The target is a polymerase nucleotidyl transferase domain-containing protein, or possibly one domain of it: MKVDLTSLMAELKEGLQTLYGDRLKGLYLFGSYARHEADEESDVDVLVVLDRVDNYSQEIDRTGQMVSVLSLEHGVTISRVFATEQRWLEDQTMFFLNVREEAVPV

The starting binder is a 121-residue nanobody: QVQLQESGGGLVQPGSSLRLSCAASGFTFEDLLMAWVRQAPGKGPEWVSSIIEELGNTWYATSVKGRFSISRDNPSKTLYLQMNSLRPEDSAVYYCAREDLNTNGPGKEYRGQGTQVTVSS

Co-folded model of the target and the binder:
Amino acid sequence: MKVDLTSLMAELKEGLQTLYGDRLKGLYLFGSYARHEADEESDVDVLVVLDRVDNYSQEIDRTGQMVSVLSLEHGVTISRVFATEQRWLEDQTMFFLNVREEAVPV
Amino acid sequence: QVQLQESGGGLVQPGSSLRLSCAASGFTFEDLLMAWVRQAPGKGPEWVSSIIEELGNTWYATSVKGRFSISRDNPSKTLYLQMNSLRPEDSAVYYCAREDLNTNGPGKEYRGQGTQVTVSS
């Protein structure tokens, strides 16, 4: 077993809670780790639910250092997607439909 | 109105490769979730792959992972799908799609008219 997923998710959630506070509305694991199909090269795919997203690139930048540090410490690539609560709950586009079917709350 | 124009489809033999392109116009390209969706006759649409950033996050349906590669070139506003080791099951109309991530609503997916891929012996 190459990654301690429980530890990684706990550290990620703590970091996001510090960074976003009340703006953080949810954190979900999706992708191959959520499906129990991950291999050694699989990304850890996470969905970060926020109260609002006015500039998507800004949220990538804001989380970049924390995500990079955790990725290095755990030997895995963390791939993150941001969505608002409304998008997470209601978006009917194909990507989000697929994510919602497999997502696991953290 | 968003314009998305797919190209690169065709009739090929199993095991072949094809590269699909999607030219986009009329919008800012950078903060978009771009996707490929396919639909075979008599079936519902099937998600194939998504990408958000040029050098960043990509996702694939299990049925194509390891064989297909999505990429985008933001300066040229072009989305690509490299399809290798094609199988008859990959035969479908392939649609380029996009969703603006800078909205706080549920979002809306815009699709082009599609390009036909047929994989047959």

Residues are numbered sequentially along each chain, not by an antibody scheme. All structures and outcomes are computed predictions, with no experimental confirmation.

At one part of the site, the target's hydrophobic M94 and F95 meet a binder surface formed by L33 of CDR1, S50 of CDR2 and framework residues V37 and W47. CDR2 also reaches the target's F30, Y56, I60 and V81. CDR3 runs along a more polar surface that includes the target's D54, T84, R87 and T93. Each mutant is built on, and compared with, the best design so far, called the working design.

Consider L33I with P106L, a pair predicted to hurt binding. Binder position 33 still touches the target's F95, and the leucine at 106 keeps the proline's contacts with target Q86 and E90 while reaching D91. Nearby, however, binder T103 loses its hydrogen bonds to target R87, and CDR2 contacts shift. The rigid proline may help shape CDR3, though either mutation could be responsible.

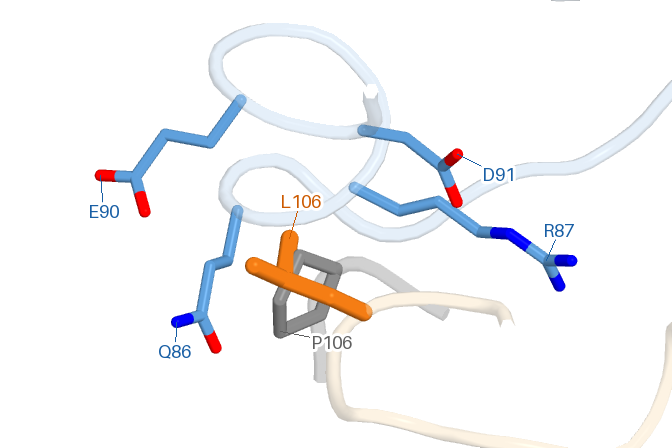
P106L is shown with the old side chain in gray, the new one in orange, and target residues Q86, R87, E90 and D91 in blue. These views use one predicted model apiece and draw its polar contacts as dashes; the text counts only contacts that most of the models share.

If the binder undergoes D100Q and K108Y, its complex is expected to form much less readily. These CDR3 positions behave much as before: 100 bonds to target R87 through its backbone, and 108 only grazes target T93. Some contacts elsewhere disappear, including that of binder I52 with target V81, but they do not clearly explain so large a drop.

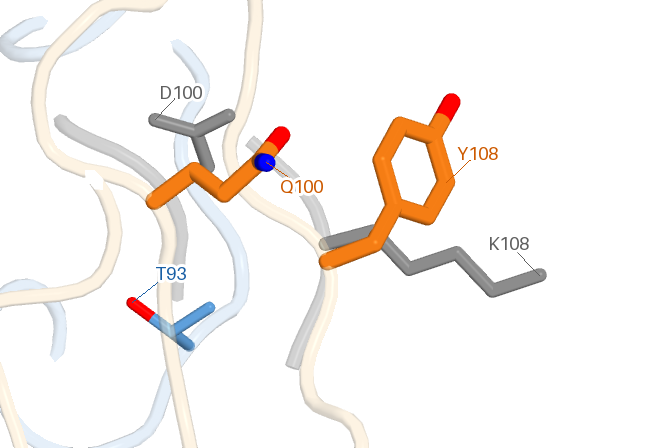
D100Q and K108Y are shown with target residue T93.

With D31S and L55D, affinity is estimated to be higher than that of the working design. In CDR1, the serine gives up the aspartate's hydrogen bond to target S57. In CDR2, the new aspartate rests against target I60, where the leucine had no lasting contact, and binder E54 settles against target Y56 and S57. A better seated CDR2 may be the reason, though neither mutation is tested alone. Both are carried forward.

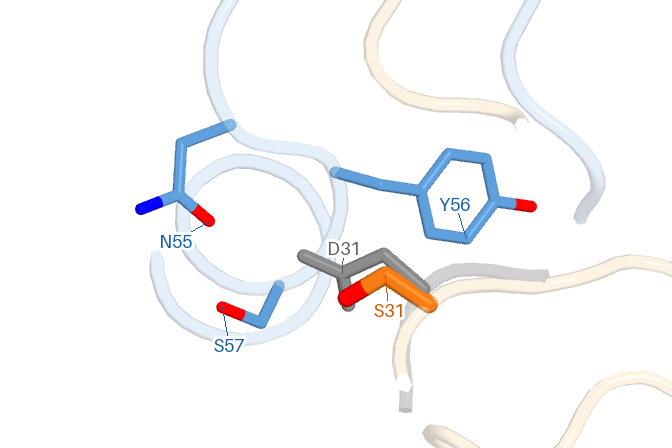
D31S is shown with target residues N55, Y56 and S57.

For N57Q, the predicted effect on binding is about null. Either amide at this CDR2 position touches target S79 and hydrogen-bonds to it, so the extra methylene seems to be accommodated without adding anything. The working design keeps N57.

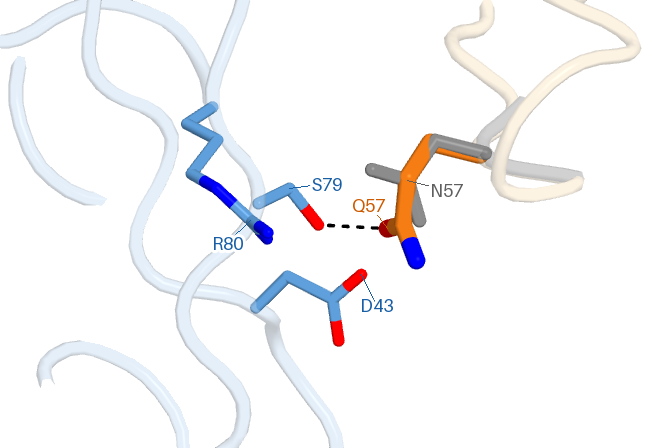
N57Q is shown with target residues D43, S79 and R80.

N104F is predicted to render the binder less potent at binding the target. This CDR3 asparagine lies against the target's R52 and T84, hydrogen-bonds to its D54 and the backbone of its V53, and uses its own backbone to bond to T84. Phenylalanine holds none of these contacts. Its ring cannot replace the amide's hydrogen bonds, which probably makes it a poor match for this polar patch.

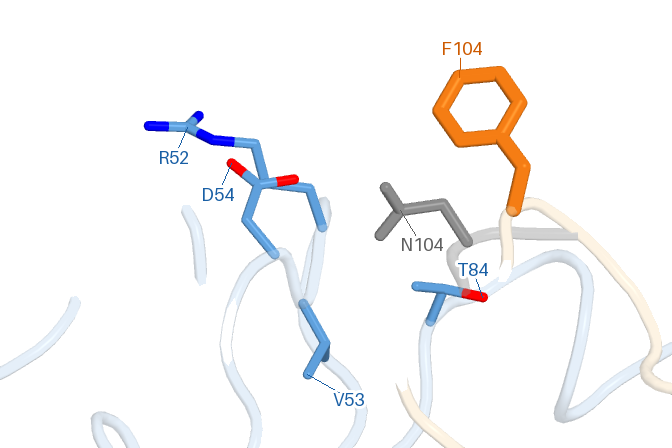
N104F is shown with target residues R52, V53, D54 and T84.

The binder is changed by E54Y and E109N, and what follows is a predicted impairment of binding. In CDR2, the tyrosine keeps target S57, reaches I60 and hydrogen-bonds to D61, but leaves Y56. In CDR3, the shorter asparagine still touches target T93 but loses the glutamate's bond to the M94 backbone. Binder E99 also parts from target F96. A new hydrogen bond need not make up for what is lost alongside it.

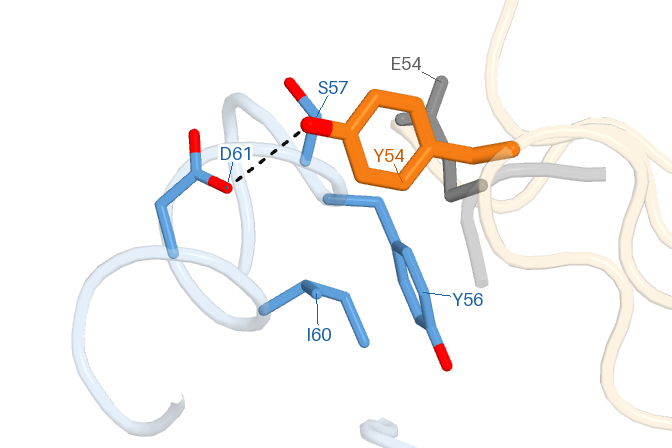
E54Y is shown with target residues Y56, S57, I60 and D61.

Take L101Y with T103L, which are modelled to hurt binding. In CDR3, L101 sits against the target's aromatic Y56 and F96, whereas the bulkier tyrosine finds no stable contact. Leucine at 103 loses the threonine's hydrogen bonds to target R87 and merely brushes the surface. Both positions lose their hold, so the cost cannot be assigned to just one.

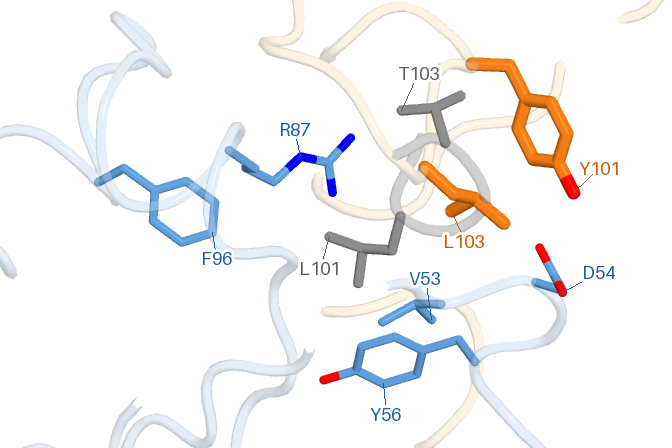
T103L and L101Y are shown with target residues V53, D54, Y56, R87 and F96.

If the binder takes on T103S and G105H, the complex is expected to form about as readily. The serine keeps the backbone bond to target R87 but loses the side-chain one, and the histidine, like the glycine, only skims target Q86 and R87. Binder N102 gains a contact with target D54, while binder N104 loses its backbone bond to target T84. This stretch of CDR3 appears to tolerate some rearrangement. Neither mutation is kept.

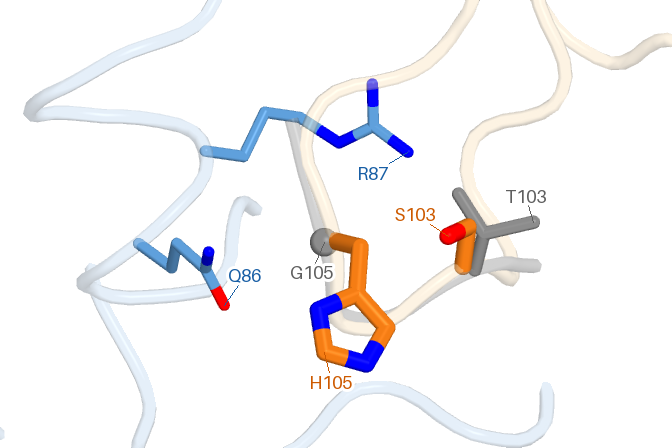
T103S and G105H are shown with target residues Q86 and R87.

The affinity of the mutant carrying E99R and G107Y is estimated to be far lower than that of the working design. Binder E99 forms a salt bridge with target R87 and a hydrogen bond to T93, and the backbone of binder G107 bonds to target D91. The mutant cannot be placed reliably on the target, so its contacts are unknown. Plausibly, the arginine repels R87, or the tyrosine crowds a loop position suited to glycine.

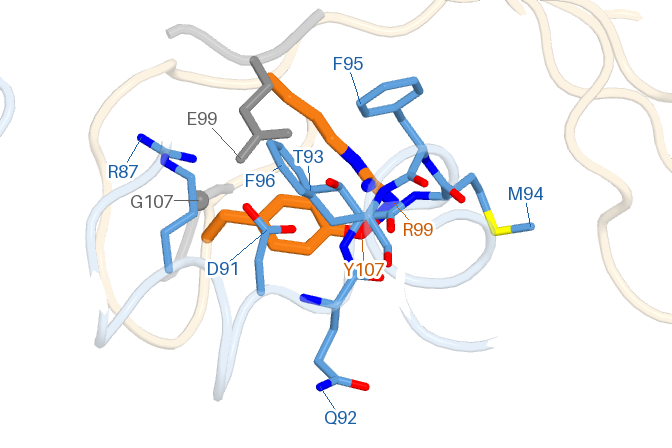
E99R and G107Y are laid onto the working design's pose, with target residues R87, D91, Q92, T93, M94, F95 and F96.

For S50D with E109G, the computed effect on binding is strongly unfavorable. Binder position 50 still touches target F95, but now puts a negative charge against that nonpolar ring, where shedding water is likely to be costly. Glycine at 109 loses the contact with target T93 and the bond to the M94 backbone. Either change, or both, could drive the drop.

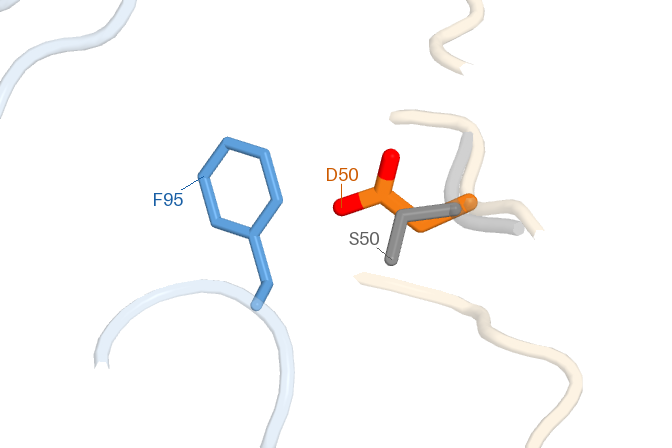
S50D is shown with target residue F95.

L32S and E54V together render the binder more potent in predicted binding. Position 32 in CDR1 has no persistent target contact before or after. Valine at 54 touches target Y56 and S57 as the glutamate did, and a small nonpolar side chain may suit the tyrosine ring better, though the contacts do not settle which mutation helps. Binder N57 loses its hold on target S79, suggesting that this bond is dispensable. Both mutations join the working design.

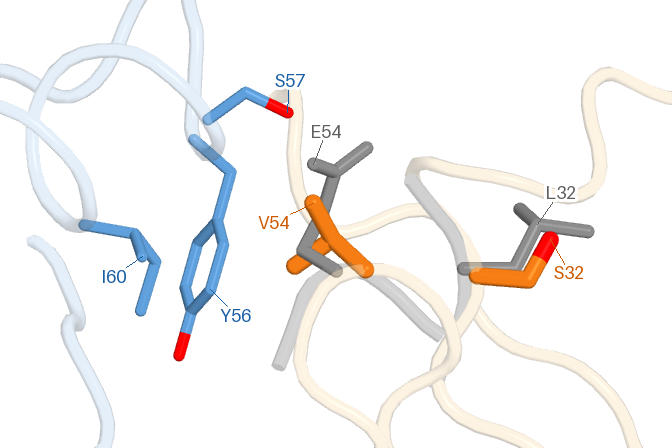
E54V and L32S are shown with target residues Y56, S57 and I60.

The binder is changed by E99T, with essentially no net effect on predicted binding. Threonine replaces the salt bridge to target R87 with a hydrogen bond and still touches T93, though it no longer bonds to T93 or reaches F96. It also removes a negative charge close to target D91, and that relief may offset the losses. The working design keeps E99.

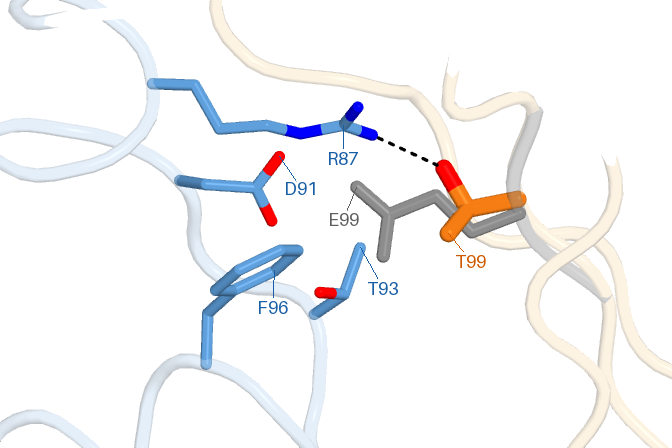
E99T is shown with target residues R87, D91, T93 and F96.

Now consider I52Y with E99H, predicted to hurt binding severely. In CDR2, the tyrosine keeps the isoleucine's contact with target Y56 but loses V81, and binder V54 comes away from target Y56 and S57, as though the larger ring displaces the loop. The histidine touches target R87, D91, T93 and F96 and bonds to D91, but lacks the salt bridge to R87. Because threonine also gives up that bridge at little cost, its loss alone is an unlikely explanation.

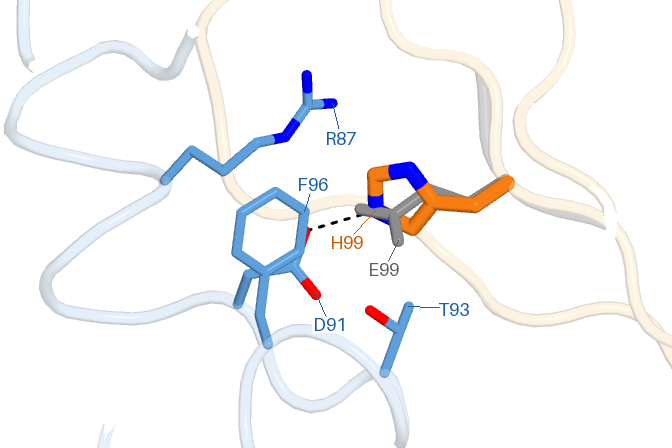
E99H is shown with target residues R87, D91, T93 and F96.

If the binder undergoes L33D and N104D, the complex is expected to form far less readily. No dependable bound structure emerges, so only the old contacts offer clues. Binder L33 lies against target F95 and F96, an unwelcoming place for a charge. Binder N104 bonds to target D54 and the V53 backbone, and an aspartate would lack its hydrogen-bond donor while facing another acid.

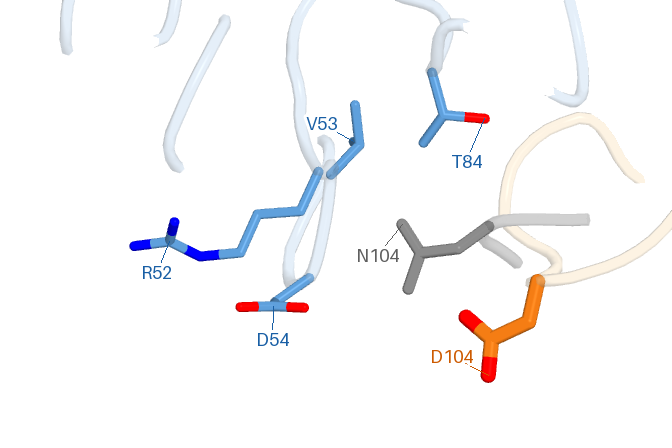
N104D is shown with target residues R52, V53, D54 and T84.

The L101N mutant's affinity is estimated to be far below that of the working design. Asparagine is close to leucine in size but polar, and it loses the contacts with target Y56 and F96. Binder L33 and E99 also part from F96, so the leucine seems to support a shared hydrophobic cluster. With only one mutation present, the loss can be traced to this position.

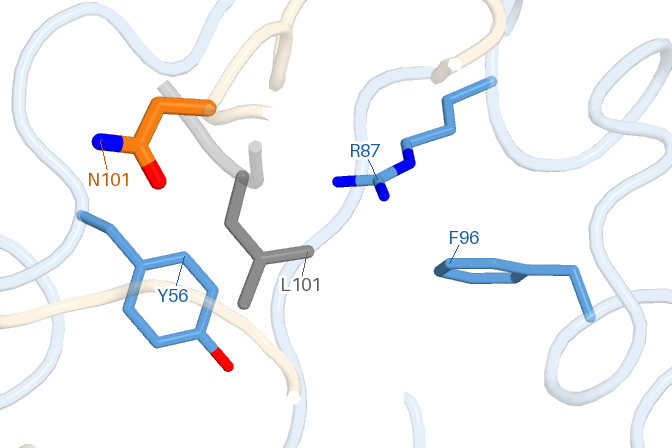
L101N is shown with target residues Y56, R87 and F96.

For E53V, the predicted effect on binding is favorable. Neither the working design's glutamate nor the valine keeps a steady hold on the target from this CDR2 position. Some contacts even lapse: binder P45 with target M94, binder V54 with target S57, and binder L101 with target F96. The contacts do not explain the gain. The mutation is kept.

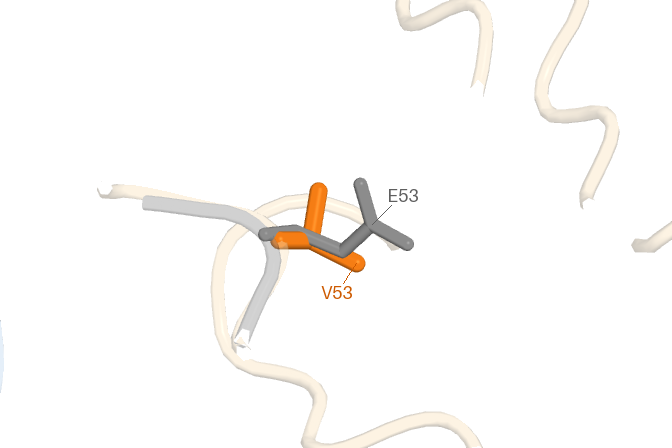
E53V is shown, with no target residue close enough to be drawn.

The best design overall carries D31S, L32S, E53V, E54V and L55D, and is predicted to bind far better than the start. Its sequence is: QVQLQESGGGLVQPGSSLRLSCAASGFTFESSLMAWVRQAPGKGPEWVSSIIVVDGNTWYATSVKGRFSISRDNPSKTLYLQMNSLRPEDSAVYYCAREDLNTNGPGKEYRGQGTQVTVSS

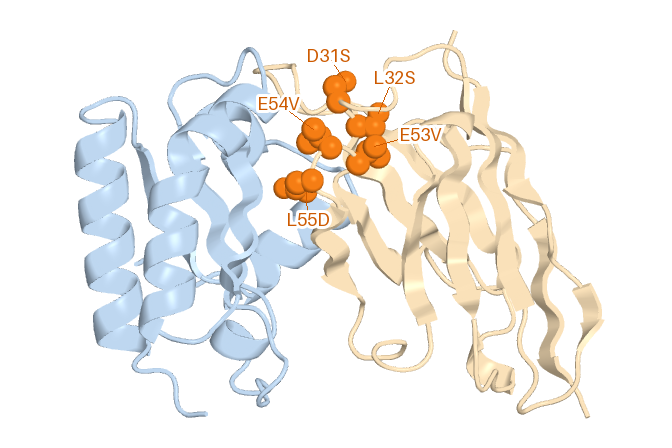
The whole final complex is shown with the target in pale blue, the binder in pale orange, and side chains that differ from the start as orange spheres.

The predictions favor a binder that covers the target's Y56, V81, M94, F95 and F96 with uncharged, mostly hydrophobic side chains. The clearest case is binder L101, where neither asparagine nor tyrosine holds the contact. Binder L33, S50 and I52 also look worth keeping, although their replacements come only in pairs. Binder V37, W47 and W59 complete this surface but are untested.

In the polar part of CDR3, the predictions favor asparagine at binder position 104 and a side chain at 99 that bonds to target R87, either glutamate or threonine. Paired mutants suggest, less firmly, a small hydroxyl side chain at 103 and the retention of binder D100, P106, G107, K108 and E109. Around the edge of the interface, the favored binder combines serines at 31 and 32, valines at 53 and 54, and aspartate at 55.

The changes to avoid, as far as these predictions go, are new charges against the target's F95 and F96, like charges facing its R87 or D54, and bulky rings in place of the binder's I52, L101 or N104.